The target was the addiction module antitoxin from Epsilonproteobacteria.

Target sequence: MTYKVSLIEESKKDIKNLIKKYPLIKKDILTLIDSLEIEPISIGIHLGKNIYKIRIKNSSNKKGKSGGFRVIYYVITEYFEVLILKIYSKSYIDSMSDEDILKILEKALEE

Starting nanobody, numbered sequentially along the chain: QVQLVESGGGLVQPGRSLRLSCAASGYTLSNRVMAWYRQAPGKQRELVASILIEELISYADSVKGRFTISRDNGKNTVYLQMNSLKPEDTAVYYCNVRGSDYWGQGTQVTVSS

A model of the two together, with the target as the first chain:
């Protein structure tokens, strides 16, 4: 069984904005989606409450993964579902609080 | 109960166009990865196109520039516009919610002189 990957309104806005600024990110995001479909738990860092973080490289940036993008996602193992909650560049957001992440998740579950 | 129903296939001459539709019931397609696959006789099923949002679309090299995947969330439907059809595009075309066992029954596309 593979996972069904979906977006929420927040992460959809994030992707649209990032593609405008970093056109090559499209391939990086598609590659991530393929990976999340197969094994979303082992490739990320668990943040608690089935929320995970992963860093993906910026193909237009040769500094490696630490200078790329961060993705926050939620895994529903019982239903084989992954919700991408947030995607951001490290240069725009230094950190994302647990409260911010939970607010995004709560809104997504209401949808 | 999830149902996916493909339509729009047929017999056409090379160089012509067809538009396939995949309508869903029992499941909201928006914000999910949807895909079109095809299977020719005696061959393995292959990915043709996938869409998550209009900014995130992928195509097989063999169809790039000729096929366009799109979606209409208001109609809960995914489309495949197939232009400049070639005999090697002959296959049964299936839509699928990626990552799931949700498949339609398929629609036959035959490109022949």
């Amino acid at each position: 069984m593979t996972y069904k990957v979906s977006l929420i309104e927040e992460s959809k806005k994030d992707i649209k904005n990032l593609i405008k600024k970093y056109p090559l990110i499209k391939k990086d995001i598609l590659t991530l989606i393929d990976s999340l479909e197969i094994e979303p738990i082992s490739i990320g860092i668990h943040l608690g409450k089935n929320i995970y973080k992963i860093r993906i490289k910026n193909s237009s940036n040769k500094k490696g993964k630490s200078g790329g993008f961060r993705v926050i996602y939620y895994v529903i193992t019982e239903y084989f579902e992954v919700l991408i909650l947030k995607i951001y560049s490290k240069s725009y957001i230094d950190s994302m609080s647990d409260e911010d992440i939970l607010k995004i998740l709560e809104k997504a579950l209401e949808e | 109960q999830v149902q996916l129903v493909e339509s729009g296939g047929g017999l056409v001459q090379p160089g012509r166009s067809l538009r396939l539709s995949c309508a869903a019931s029992g499941y909201t397609l928006s914000n999910r990865v949807m895909a079109w696959y095809r299977q020719a006789p005696g061959k393995q099923r292959e990915l043709v196109a996938s869409i998550l949002i209009e900014e995130l679309i992928s195509y097989a090299d063999s169809v790039k520039g000729r096929f366009t995947i799109s979606r209409d969330n208001g109609k809960n439907t995914v489309y495949l516009q197939m232009n400049s059809l070639k005999p090697e595009d002959t296959a049964v075309y299936y839509c699928n919610v990626r990552g799931s066992d949700y498949w339609g029954q398929g629609t036959q596309v035959t490109v022949s002189s």

Every structure and outcome here reflects how a predictive model saw the interface, and none was measured in a laboratory.

The first step paired V33→S in the binder's CDR1 with D101→E in CDR3, and it ranked lower than the starting design. Binder V33 had only grazed target V5, I33 and E37, and serine no longer reached I33. Neither acid at 101 held a steady contact, while binder L56 lost its packing against target K26. Either edit could have been responsible.

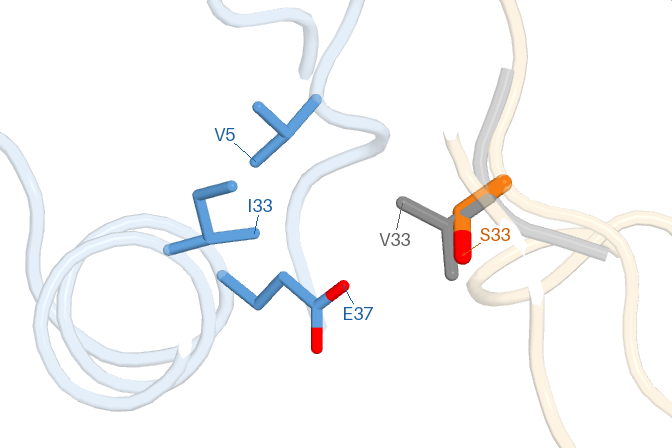
V33→S beside target V5, I33 and E37, with the old side chain gray, the new one orange and target residues blue. These views use one predicted model apiece and draw its polar contacts as dashes; only those that persist from model to model count as bonds in the text.

L52→Y, in CDR2, brought a large predicted loss. The leucine had rested against target L7, and with tyrosine the model could not place the binder confidently. A large ring with a polar tip may have been too much for this aliphatic patch.

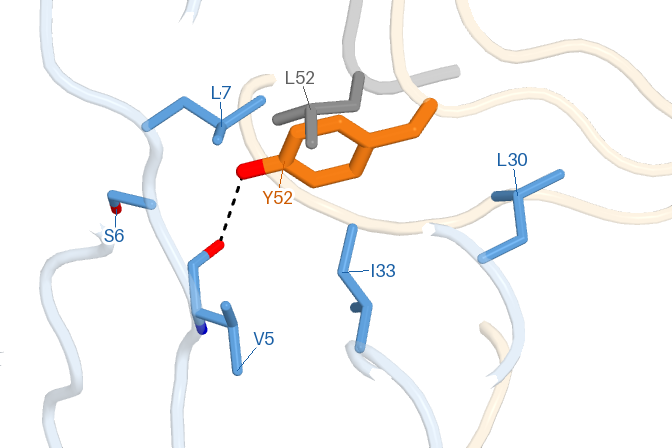
L52→Y with target V5, S6, L7, L30 and I33.

With D101→S in CDR3, the nanobody was far less likely to bind, by the model. No reliable complex emerged, although the aspartate had made no persistent contact with the target. The contacts did not explain this result.

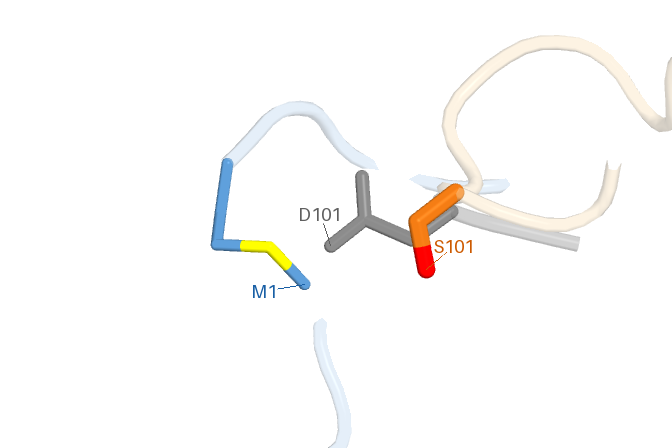
D101→S shown with target M1.

The next step combined R32→S in CDR1 with I53→Y in CDR2 and ranked far lower. Binder R32 had formed a salt bridge with target E81, and I53 had nestled against target L7, K12 and I15. The variant had no dependable binding mode, which could have reflected the lost charge pair, crowding by the ring, or both.

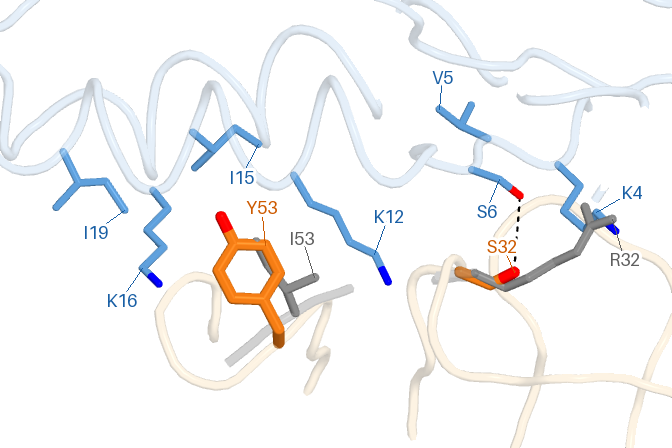
R32→S and I53→Y with target K4, S6, K12, I15 and their neighbors.

L52→F was computed to be strongly unfavorable. Where leucine had packed against target L7, phenylalanine left the docking uncertain, just as tyrosine had. Since this ring carried no hydroxyl, aromatic bulk or shape became the likelier problem in both cases.

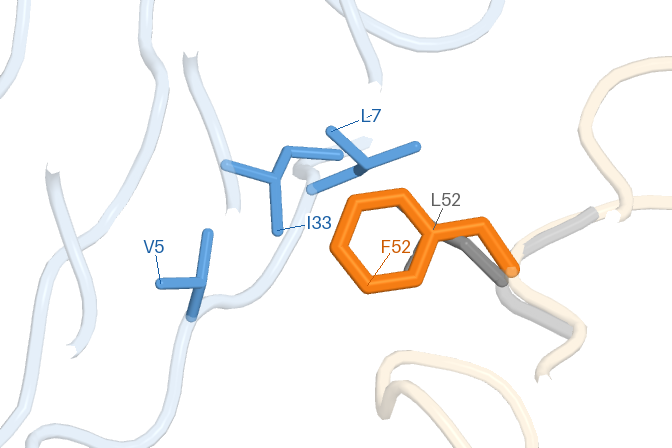
L52→F alongside target V5, L7 and I33.

In CDR1, N31→T was expected to give a much weaker binder. The asparagine had lain against target L7, paired backbone to backbone with it, and hydrogen-bonded to target K12. Threonine yielded no convincing complex. Its shorter side chain, branched next to the backbone, may have both missed the lysine and disturbed the pairing.

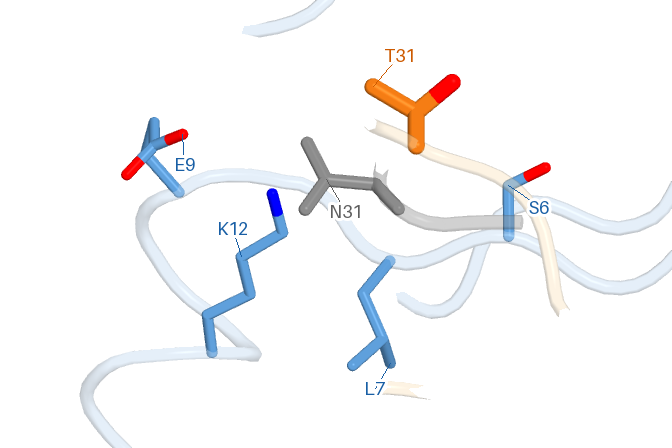
N31→T with target S6, L7, E9 and K12.

L52→I produced a predicted gain and became the current lead. Isoleucine kept the contact with target L7 and added target I33, spanning a strand and a helix. Moving the branch point without adding volume apparently suited this hydrophobic spot. The gain came despite lost packing elsewhere: binder N31 against target L7, E55 against target I19, and L56 against target I15.

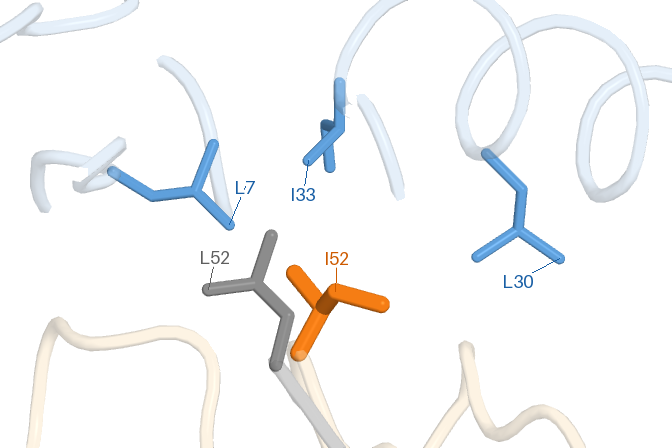
L52→I among target L7, L30 and I33.

On that background, R32→Y in CDR1 with S58→A in CDR2 ranked higher, and both edits joined I52 in the current lead. Arginine had offered a hydrogen bond to target S6 and the salt bridge to E81. Tyrosine instead lay across target K4 and S6 while hydrogen-bonding to E81. Binder V33 gained backbone pairing and packing with target V5, and binder V97 met target K4. Position 58 touched target L30 as either serine or alanine. The new contacts suggested a closer fit along the target's strand, but neither edit was tested alone.

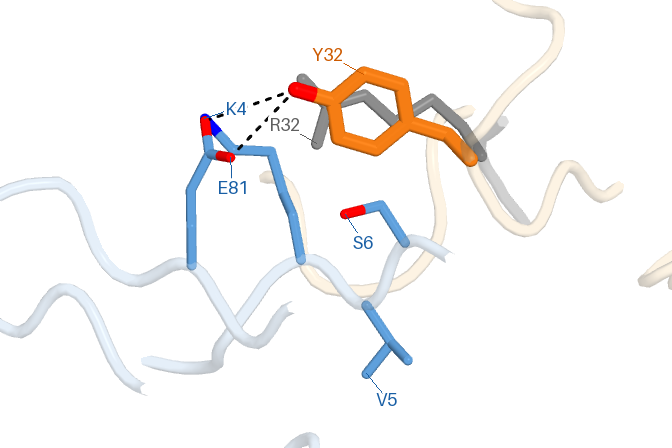
R32→Y with target K4, V5, S6 and E81.

Making V33→F and I52→L together gave a predicted loss against the current lead. Phenylalanine still met target I33 but gave up valine's packing and backbone bond with target V5, while leucine kept target L7 and lost I33. Binder S30 lost its backbone hydrogen bond to target K12, and A58 left target L30. New packing of binder L56 against target I15 and I19 evidently did not compensate.

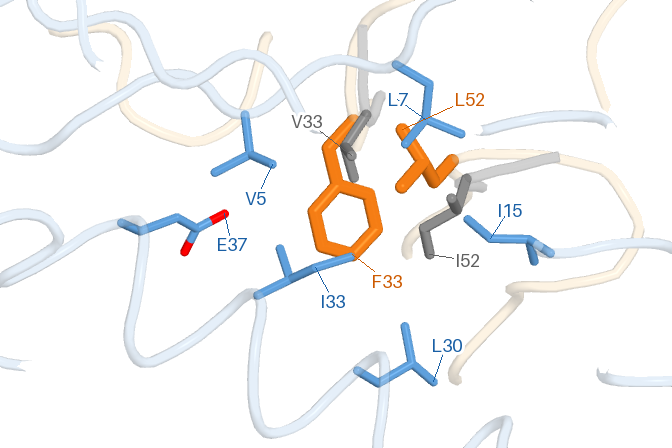
V33→F and I52→L with target V5, L7, I15, L30, I33 and E37.

R98→I, in CDR3, made binding far less likely in the model's view. The arginine had formed salt bridges with D34 and E37 on a target helix and also leaned against E37. With isoleucine the binder found no settled position, plausibly because a short hydrocarbon offered these carboxylates neither charge nor hydrogen bonds.

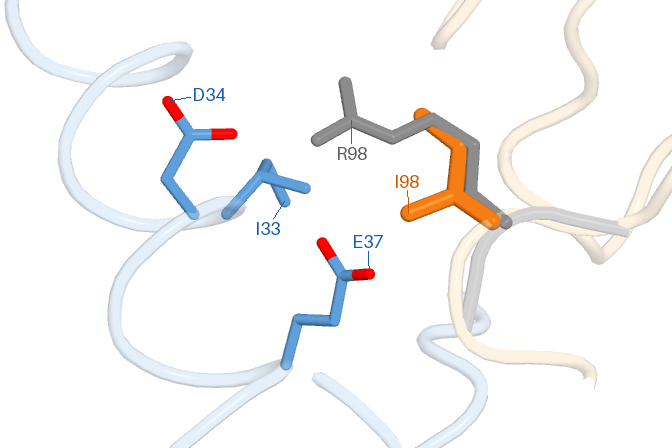
R98→I next to target I33, D34 and E37.

V33→F alone ranked about level with the current lead and was not kept. The ring spread over target V5, S6, L7 and I33, but the backbone bond to V5 disappeared. So did binder N31's pairing with target L7 and the hydrogen bonds from binder S30 and N31 to target K12. Broader packing seemed to have been bought at the cost of polar contacts along CDR1.

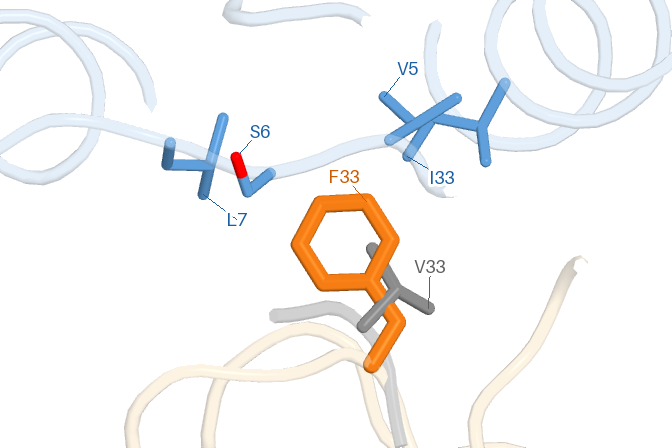
V33→F beside target V5, S6, L7 and I33.

I52→L alone was a large predicted loss. Leucine again touched target L7 without reaching I33, and binder V33 stopped packing against target V5. This supported the idea that isoleucine's shape mattered. Why the same reversion had cost less in the company of V33→F was not clear from the contacts.

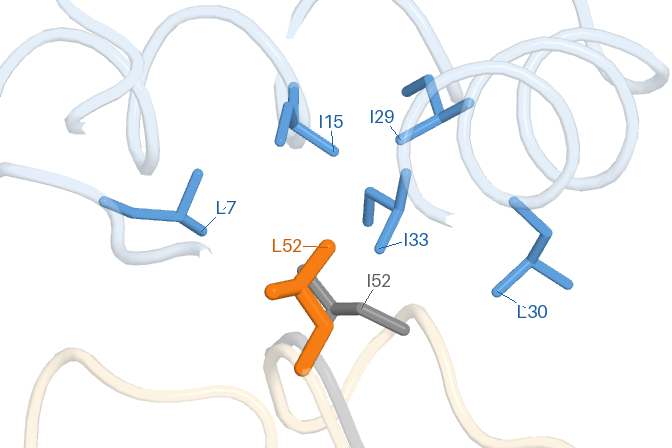
I52→L with target L7, I15, I29, L30 and I33.

The edit N31→D was computed to be roughly neutral, leaving the current lead in place. Aspartate preserved the backbone pairing with target L7 and turned the hydrogen bond to target K12 into a salt bridge. However, it also sat near the like charge of target E9, and binder Y32 lost its contacts with target K4 and E81. These effects may have cancelled.

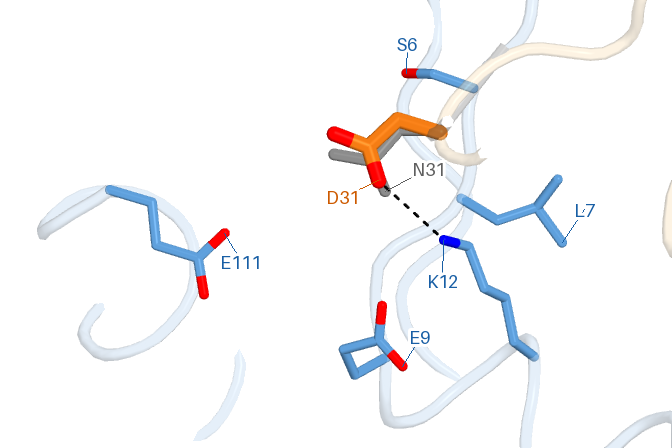
N31→D shown with target S6, L7, E9 and K12.

After I53→V in CDR2, the design was expected to be a weaker binder. Isoleucine had contacted both K12 and I15 of the target, whereas valine reached only K12. The missing carbon probably supplied the length needed to meet that hydrophobic helix residue.

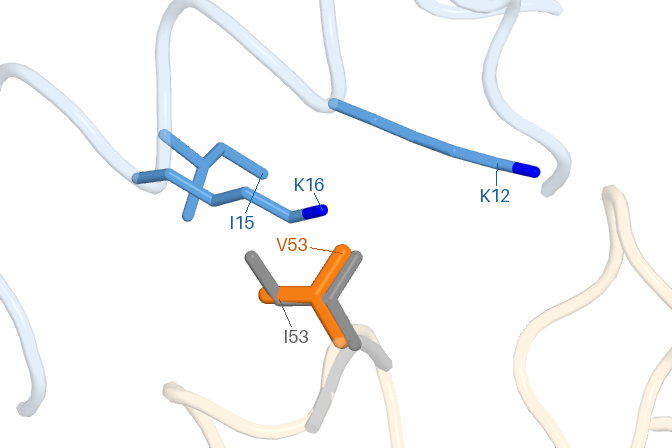
I53→V alongside target K12, I15 and K16.

A double edit in CDR3, R98→Y with G99→Y, ranked far lower. It removed the arginine that had paired with target D34 and E37, along with the glycine whose backbone had hydrogen-bonded to target T2. The model offered no trustworthy arrangement for this variant. Loss of the charge would fit the earlier result at 98, though a ring at 99 may have added strain.

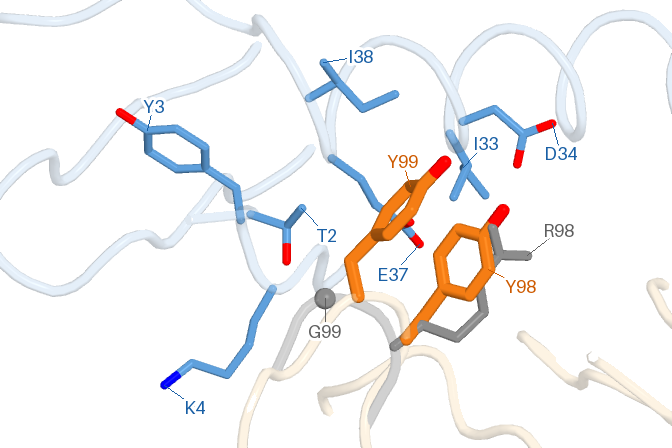
R98→Y and G99→Y, laid onto the earlier design's pose, with target T2, Y3, D34 and E37.

E55→I, in CDR2, was computed to be strongly unfavorable. Glutamate had both lain along target K16 and formed a salt bridge with it, and isoleucine retained only the packing. Binder I53 picked up contact with K16, while binder V33 lost its packing against target V5. Nonpolar contact with this lysine seemed a poor substitute for pairing its charge.

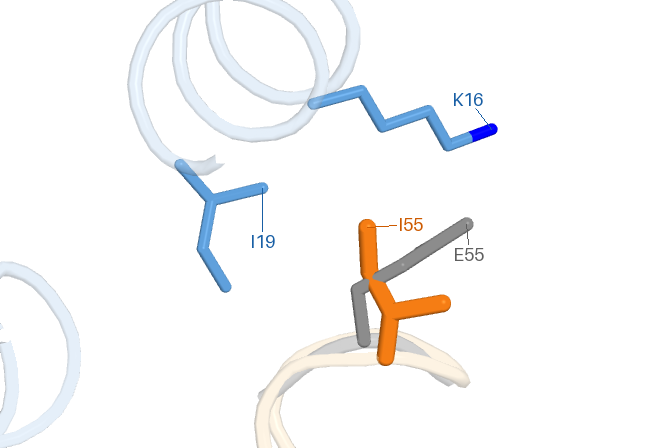
E55→I with target K16 and I19.

Combining I53→Y in CDR2 with G99→Q in CDR3 led to a large predicted loss. In the current lead, I53 had covered target K12 and I15, and the G99 backbone had bonded to target T2. The variant could not be docked with confidence. Tyrosine at 53 may have been too bulky, or the loop may have needed glycine's flexibility, but neither edit was isolated.

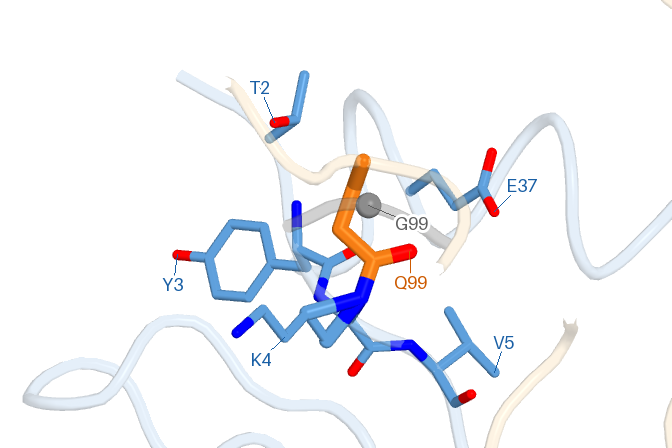
G99→Q with target T2, Y3, K4, V5 and E37.

With V33→P and I52→F, the nanobody was expected to be a much weaker binder. Proline touched target V5 and S6 but lost I33 and the backbone bond to V5, consistent with its lack of an amide hydrogen. Phenylalanine met target L30 and I33 and let go of L7. Binder N31 also lost its pairing with target L7, and Y32 its contacts with target S6 and E81. Disturbed strand pairing and aromatic bulk were both plausible causes.

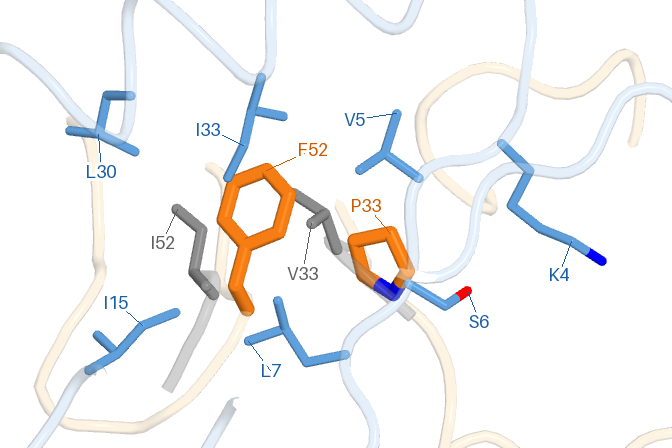
V33→P and I52→F among target V5, S6, L7, L30 and I33.

The best design overall carried R32→Y, L52→I and S58→A. It ranked far higher than the start, and its predicted interface was moderately confident.

Final sequence: QVQLVESGGGLVQPGRSLRLSCAASGYTLSNYVMAWYRQAPGKQRELVASIIIEELIAYADSVKGRFTISRDNGKNTVYLQMNSLKPEDTAVYYCNVRGSDYWGQGTQVTVSS

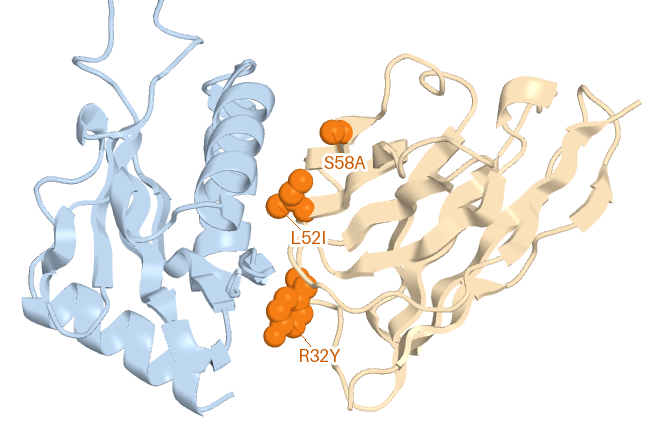
The whole final complex, with the target pale blue, the binder pale orange and the side chains that differ from the start as orange spheres.

Taken together, the predictions favored a binder whose CDR1 ran along the target's N-terminal strand, with the backbones of positions 31 and 33 paired to target L7 and V5. Asparagine or aspartate suited 31, within reach of target K12, whereas threonine did not. Valine at 33 preserved the pairing, and phenylalanine traded it for packing with no net gain. Tyrosine at 32, over target K4 and S6, was favored jointly with alanine at 58, against target L30.

In CDR2, the predictions favored closely fitted aliphatic side chains: isoleucine at 52 to span target L7 and I33, and isoleucine at 53 to reach target I15. Around this core they favored complementary charges, with binder E55 facing target K16 and binder R98 facing target D34 and E37.

By the model, the things to avoid were leucine or an aromatic ring at 52, a shorter side chain at 53, and hydrophobic replacements for the charged residues at 55 and 98. Serine at 101 was also strongly disfavored, despite the aspartate's lack of steady contact. Proline or serine at 33, serine at 32, tyrosine at 53 and replacements for G99 appeared only in unfavorable pairs, so the case against each remained less certain.